# A nanobody interface on a pyridoxamine 5'-phosphate oxidase domain protein

The target is a pyridoxamine 5'-phosphate oxidase N-terminal domain-containing protein. Its site combines a helix and the long loop that follows it with a neighbouring patch of helix, loop and strand residues from earlier in the chain.

Target sequence: MMTMKMNVEIQDMINENIVHLATTSNDGKPNVVPVGGIRAMSESELLIVDVLFDKTKRNLLENPNVAIAVEVLGKGAPRGYQLKGRATIFTSGEIFEEAEKMVERMAEEMRKRGSGHHPSLTVKSAVHIDVEEIYSTVRQKKEN

Starting nanobody: EVQLVESGGGLVQAGGSLRLSCVASGITNGLLFMAWYRQPPGNERDWVATILGFFTMYADSVKGRFTVSRDNAKNTLYLQMNSLEPEDTATYYCWDYNRDIWGQGTLVTVSS

Predicted complex (target, then binder):
């Protein structure tokens, strides 16, 4: 299977936007949730912080196949991508520690901007996605 | 390039309500992680509320009275402020976490 690579534009879209994560049970029942705690870790890897997953986590425990949709609307041409891959759930180790660091960095940035007690967020798991396929979800004209 | 502009501040009696808006311009995608801060006259800036994905979080002093919301189609963040108290008097700022940009602020004055 050929590994697809995320260019900088796609990585930035992932890092800067709410994405939608699709999962399915083994009997084919889909589930879609919005996700804000996501980061591109490389050209082919995504990391999602699990704080409140329920049905999504149950699906991932039996079926690792996932899809992610990310879109940008604005003054320019609309941009959208679907990324497909396989997910692995971590509750300890280096990948889980990266998810904890993501949450702590966010909390630190908020504290730098003003006084106040922010509620803490507890990371339940880290969902690592190995990206296998990427395609545009908006109509494109021929290549420039 | 990207700018945040707050509006909706003004003078209001204690017990009243105001709705603040923060309009983002120059953005090619929706607002993801946004926050409201406020700076009372002569004091440091305080955190008020945050919206990140589906999560909303509030400072204890405003919980139950303030509601943050977002309309990504309009690139606008809102702060609904109810049951206002004189201690809520401050300049209110919106902040975009990912871009680390601030608005100019909008003044809210709550009188007794």
């Amino acid at each position: 299977m050929m590994t697809m690579k995320m260019n900088v534009e796609i990585q930035d879209m992932i890092n800067e936007n709410i994405v939608h994560l699709a999962t399915t049970s083994n009997d084919g029942k889909p589930n879609v949730v919005p996700v804000g705690g996501i980061r591109a870790m490389s050209e082919s890897e995504l990391l999602i912080v699990d704080v409140l997953f329920d049905k999504t986590k149950r699906n991932l425990l039996e079926n690792p196949n996932v899809a992610i949709a990310v879109e940008v609307l604005g003054k320019g041409a609309p941009r959208g991508y679907q990324l497909k891959g396989r997910a692995t759930i971590f509750t300890s180790g280096e990948i889980f520690e990266e998810a904890e660091k993501m949450v702590e960095r966010m909390a630190e940035e908020m504290r730098k901007r003003g006084s106040g007690h922010h509620p803490s967020l507890t990371v339940k798991s880290a969902v690592h996605i190995d990206v296998e396929e990427i395609y545009s979800t908006v109509r494109q004209k021929k290549e420039n | 390039e990207v700018q945040l502009v707050e509006s909706g501040g003004g003078l209001v009696q204690a017990g009243g309500s105001l709705r603040l808006s923060c309009v983002a311009s120059g953005i090619t995608n929706g607002l993801l992680f946004m926050a409201w801060y406020r700076q009372p006259p002569g004091n440091e800036r305080d955190w008020v509320a945050t919206i990140l994905g589906f999560f909303t979080m509030y400072a204890d002093s405003v919980k139950g009275r303030f509601t943050v919301s977002r309309d990504n189609a309009k690139n606008t963040l809102y702060l609904q402020m109810n049951s206002l108290e004189p201690e809520d008097t401050a300049t209110y700022y919106c902040w975009d976490y990912n871009r680390d940009i601030w608005g100019q602020g909008t003044l809210v004055t709550v009188s007794s």

All structures and changes in binding described here are computational predictions, unconfirmed by measurement. Residues are numbered sequentially along each chain, not by an antibody scheme. Each candidate is made from the best design so far, called the reference, and compared with it.

## The CDR2 loop

The L52M variant is predicted to bind about as strongly as the starting design. In CDR2, the binder's Leu52 lies against target Met106, and methionine, similarly sized and nonpolar, preserves that contact. The reference stays unchanged.

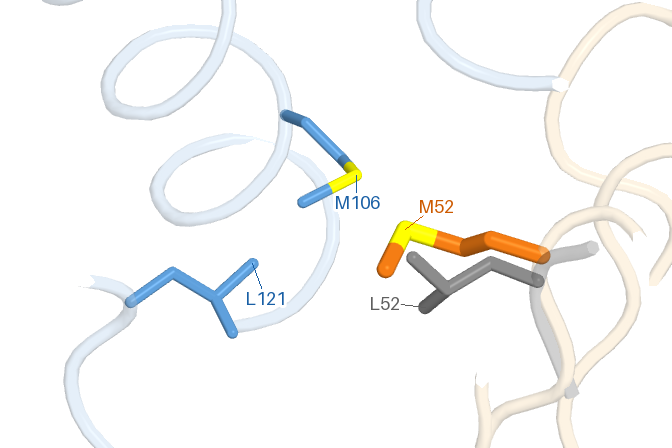
L52M beside target Met106 and Leu121, with the old side chain gray, the new one orange and target residues blue. In every panel, a dashed line is a polar contact in that particular model; the text goes by what most predictions agree on, which may be fewer bonds.

The expectation is that L52I leaves binding essentially unchanged. Isoleucine, branched nearer the backbone, only grazes target Met106, suggesting that this contact has some slack. The mutation is not kept.

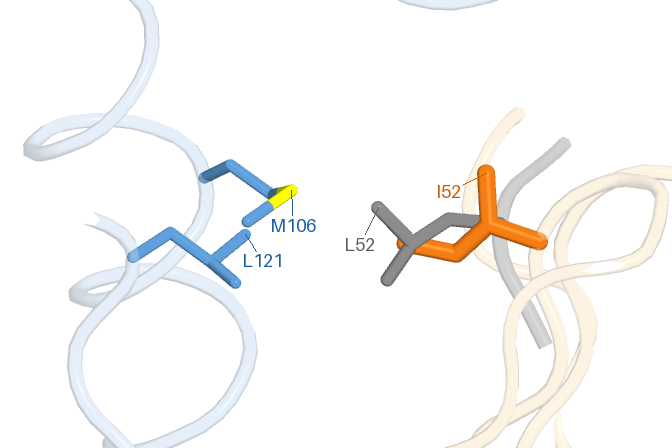
L52I with target Met106 and Leu121.

Following F55N, the nanobody is predicted to bind about as well as before. Phe55 of CDR2 rests on the target's own Leu52, whereas asparagine touches both that residue and target Leu121. An aromatic ring appears dispensable here, but with no gain the reference stands.

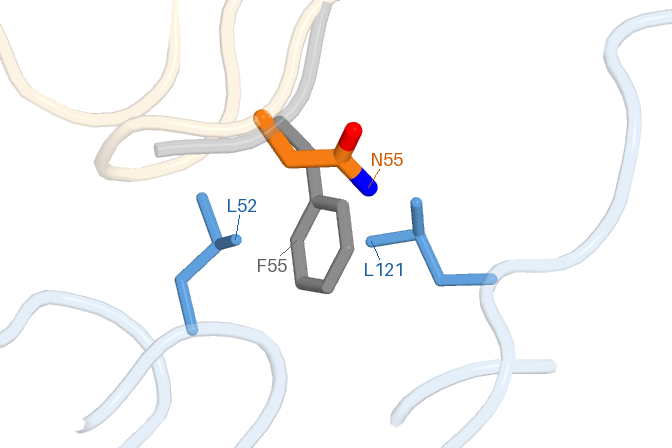
F55N with target Leu52 and Leu121.

## The central helix and the adjoining patch

W95Y seems, in the model, to diminish affinity greatly. Trp95 of CDR3 covers target Glu109, Met110 and Arg113, and the tyrosine variant has no reliable placement. A smaller, more polar ring plausibly cannot cover the same stretch of helix. Tryptophan is retained.

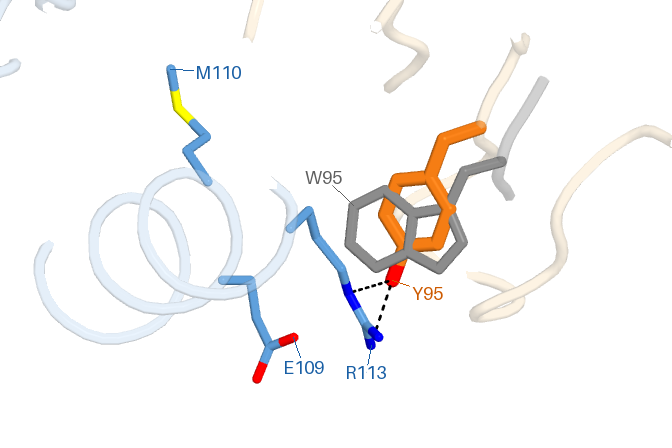
W95Y with target Glu109, Met110 and Arg113.

For L32M, the computed effect on binding is roughly flat. Leu32 of CDR1 contacts target Glu16, Asn17, Ile18 and Gly36, while methionine merely brushes Ile18. The contacts do not explain why this loss costs so little. Leucine stays.

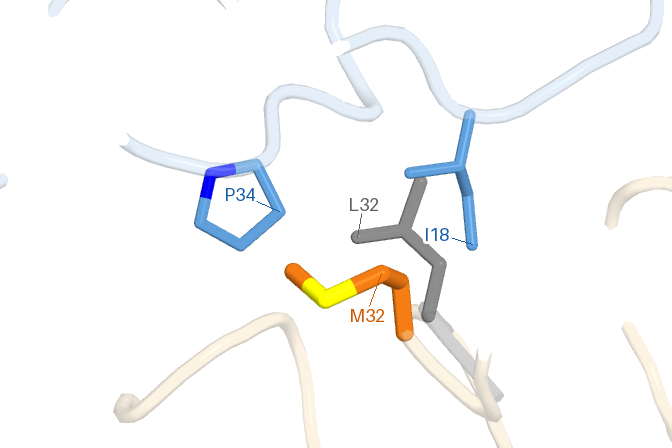
L32M with target Ile18 and Pro34.

Modelling T50P suggests much poorer binding. Thr50, at the start of CDR2, meets target Met110, but with proline the complex cannot be placed with confidence. Proline lacks an amide hydrogen and restricts the backbone, so it may distort the binder's strand. It is discarded.

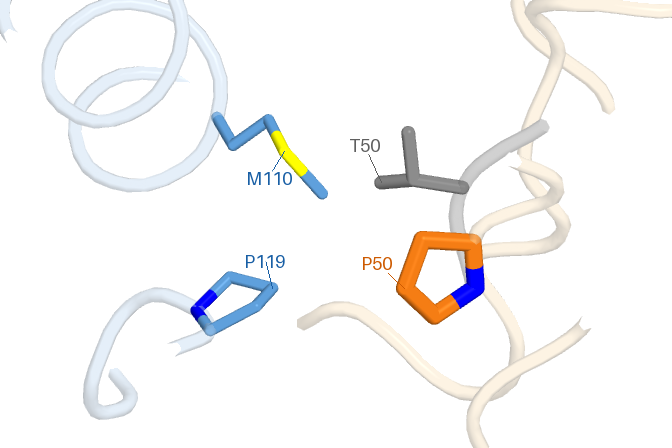
T50P with target Met110 and Pro119.

The D100Y variant is predicted to bind far less strongly. Asp100 of CDR3 forms a salt bridge with target Arg113, which neutral tyrosine cannot reproduce, and no dependable binding mode emerges. Lost charge or added bulk could be responsible. Aspartate is retained.

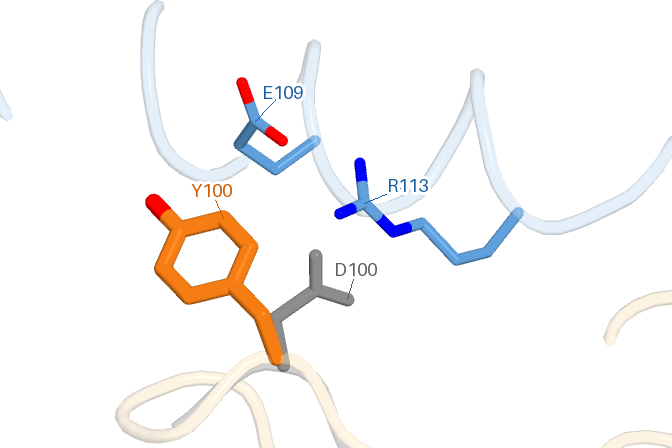
D100Y, overlaid on the reference pose, with target Glu109 and Arg113.

The expectation for Y97W is weaker binding. Tyr97 of CDR3 lies along target Met106 and Glu109. Tryptophan reaches Met110 as well, but the binder's Trp95 loses target Glu109 and its Leu32 loses target Asn17. Those losses also occur in harmless variants, so the cause is uncertain, although the larger ring may fit less well. The reference is unchanged.

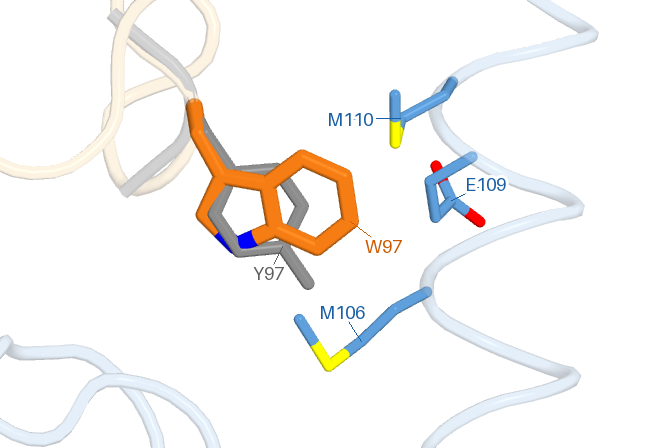
Y97W with target Met106, Glu109 and Met110.

After F54Q, predicted binding is about the same. Phe54 of CDR2 leans on target Pro34, whereas glutamine only skims target Leu52. The binder's Leu32 picks up target Pro34 and Val35, which may compensate. The mutation is not carried forward.

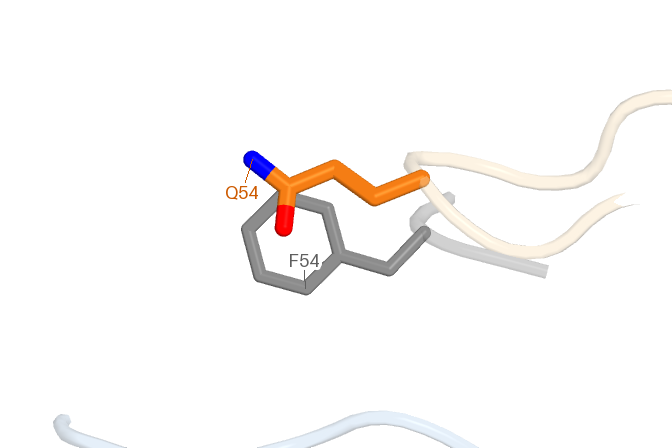
F54Q, with no target residue near enough to be drawn.

D100S appears to reduce predicted affinity sharply. Serine gives up the salt bridge to target Arg113, and the model finds no convincing complex. Since small and large replacements fare alike, the missing negative charge is the likelier cause. Asp100 remains.

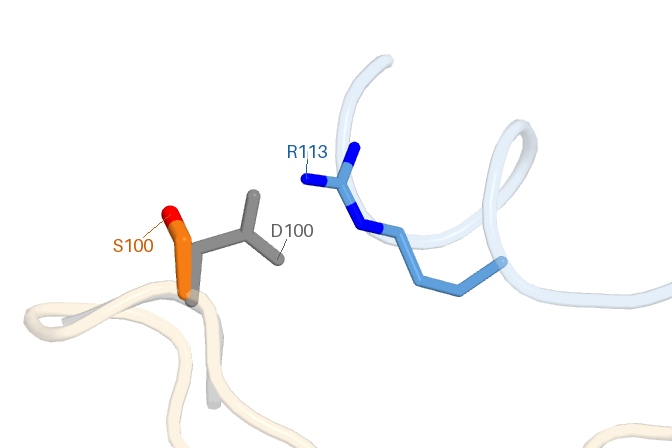
D100S, overlaid on the reference pose, with target Arg113.

## CDR2 together with its neighbouring loops

For G53Y with D100L, the computed outcome is negative for binding. In CDR2, Gly53 hardly reaches target Ile18, while tyrosine settles against target Val33 and Pro34. Leu100 trades the salt bridge for glancing contacts with target Met106, Glu109 and Arg113. The nanobody shifts, and its framework Tyr37 loses a hydrogen bond to the target's Met110 backbone. The decline is consistent with a need for charge at position 100, but the two effects cannot be separated. Neither mutation is kept.

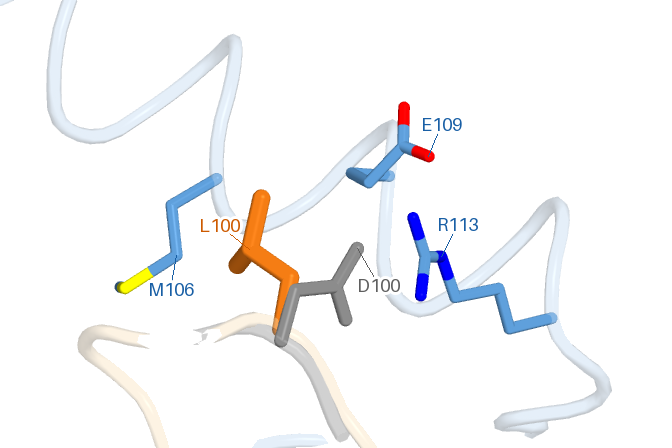
D100L with target Met106, Glu109 and Arg113.

Modelling F33M with L52R suggests far poorer binding. Phe33 of CDR1 has no steady target contact, and the binder's Leu52 touches target Met106; the double variant yields no trustworthy arrangement. Arginine may be ill suited to this nonpolar surface, though either mutation could be responsible. Both are dropped.

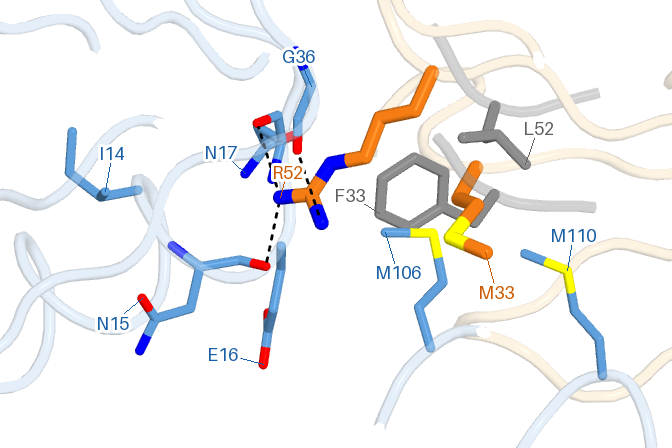
L52R and F33M with nearby target residues, including Asn17, Gly36, Met106 and Met110.

## The histidine-bearing loop and the helix before it

The M57F variant is predicted to bind more strongly. Met57 of CDR2 touches target Met110 and Pro119, whereas phenylalanine lies against His118, Pro119 and Leu121. The binder's Thr50 gains a hydrogen bond to target His118, and its Tyr97 reaches target Met110. A flat, rigid ring plausibly suits this loop better than a flexible chain. This candidate becomes the reference.

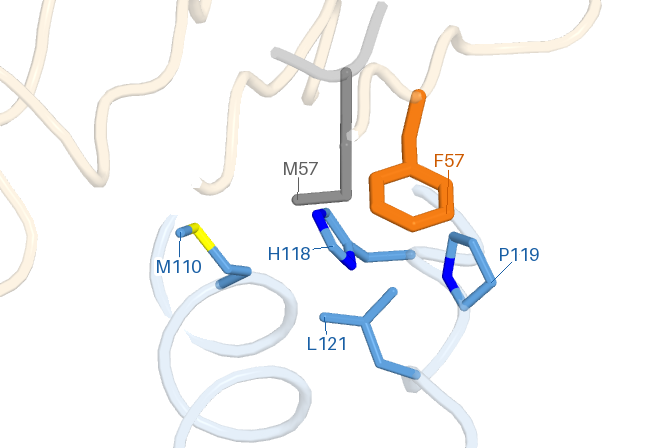
M57F with target Met110, His118, Pro119 and Leu121.

On this background, Y97W is expected to weaken binding severely. Tyr97 now spans target Met106, Glu109 and Met110, and the tryptophan variant cannot be reliably positioned. Its decline on both backgrounds suggests that the larger ring fits this helix face poorly. Tyrosine stays.

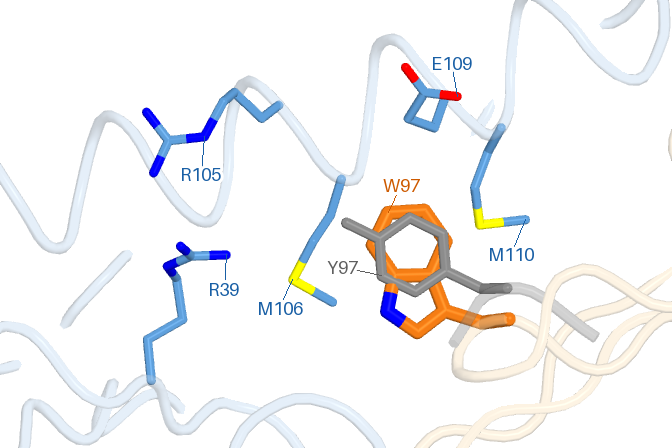
Y97W with target Arg39, Arg105, Met106, Glu109 and Met110.

## CDR1 and CDR2 across the site

Following T28I, the nanobody is predicted to bind more weakly. Thr28 of CDR1 lightly touches target Val72 and Leu73, while isoleucine makes no lasting contact. Elsewhere, binder residues Phe33, Leu52 and Tyr97 lose target Gly36, Met106 and Met110, respectively, hinting at a wider change in seating. Threonine is retained.

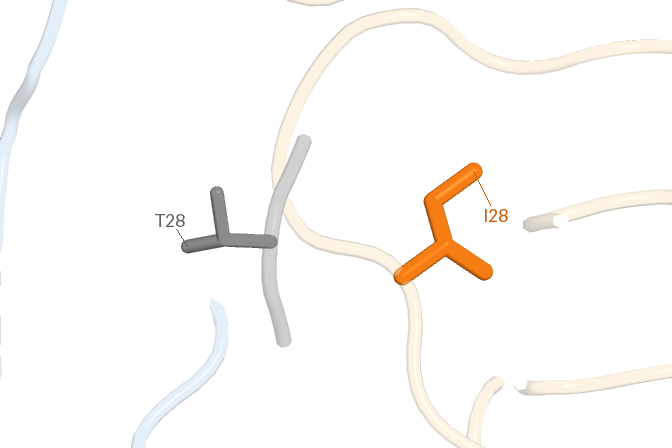
T28I, with no target residue near enough to be drawn.

F54L seems to enhance affinity in the model. In the current reference, Phe54 only grazes target Leu52, whereas leucine nestles against target Ile18 and Pro34. In CDR1, Asn29 and the Thr28 backbone gain hydrogen bonds to target Arg79. Since similarly sized glutamine brought no gain on the earlier background, the benefit probably reflects nonpolar character as well as compactness. This candidate becomes the reference.

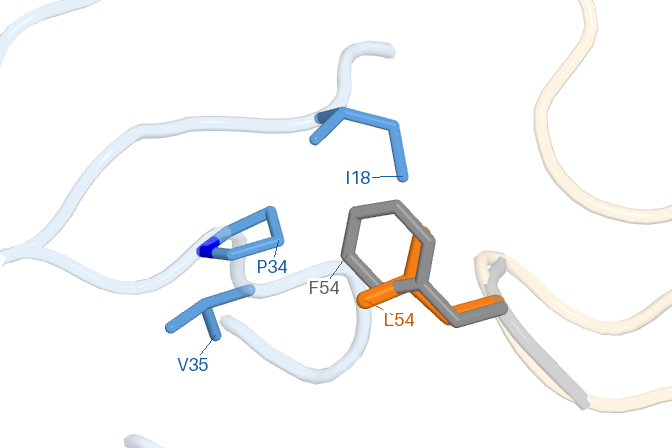
F54L with target Ile18, Pro34 and Val35.

For F33N with L52M, the computed outcome is positive for binding. Both binder positions contact target Met106 before and after. The binder's Asn29 gains a hydrogen bond to target Asn17, and its Ala35 meets target Met110 as Tyr97 loses that contact. The smaller Asn33 may permit closer approach, but it is never tested alone, and L52M was neutral only in an earlier context. The pair is carried forward together.

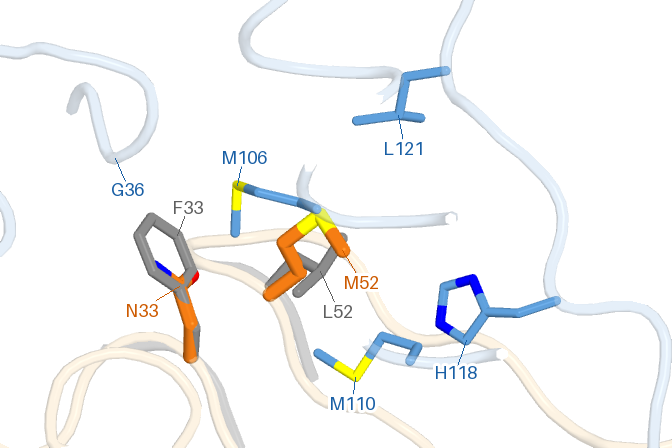
L52M and F33N with target Gly36, Met106, Met110, His118 and Leu121.

## What the target asks of a binder

The best design carries F33N, L52M, F54L and M57F. It is predicted to bind far better than the starting nanobody, with a confidently modelled interface.

Final sequence: EVQLVESGGGLVQAGGSLRLSCVASGITNGLLNMAWYRQPPGNERDWVATIMGLFTFYADSVKGRFTVSRDNAKNTLYLQMNSLEPEDTATYYCWDYNRDIWGQGTLVTVSS

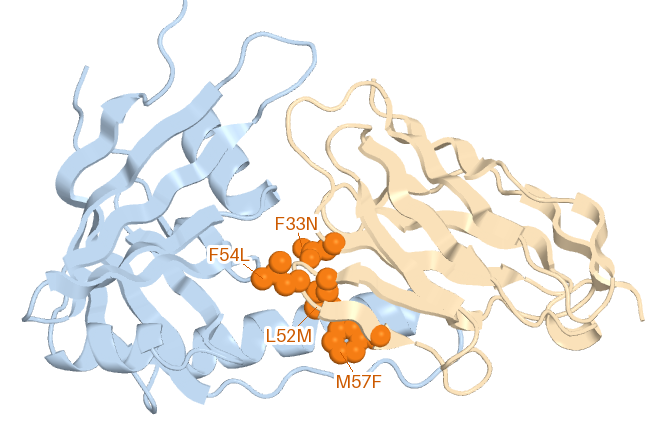
The final complex, with the target pale blue, the binder pale orange and the mutated side chains as orange spheres.

Along the target helix from Met106 to Arg113, the predictions favor tryptophan at binder position 95, tyrosine at 97 and a negative charge at 100, paired with target Arg113. At the following loop, they favor an aromatic ring at binder position 57 and threonine at 50, which hydrogen-bonds to target His118. Framework residues Tyr37, Glu44, Arg45 and Trp47 also hold this region, though none is varied here.

A compact nonpolar side chain at binder position 54 suits target Ile18 and Pro34, and the Asn33 and Met52 pair suits target Met106. The binder's Thr28, Asn29, Gly30 and Arg99 supply polar contacts to the patch formed by target Glu16, Asn17 and Arg79. Binder positions 32 and 55 tolerate the substitutions tried.

The predictions argue against removing the charge at binder position 100, exchanging the rings at 95 or 97 for one another, placing proline at 50 or isoleucine at 28, and combining Met33 with Arg52.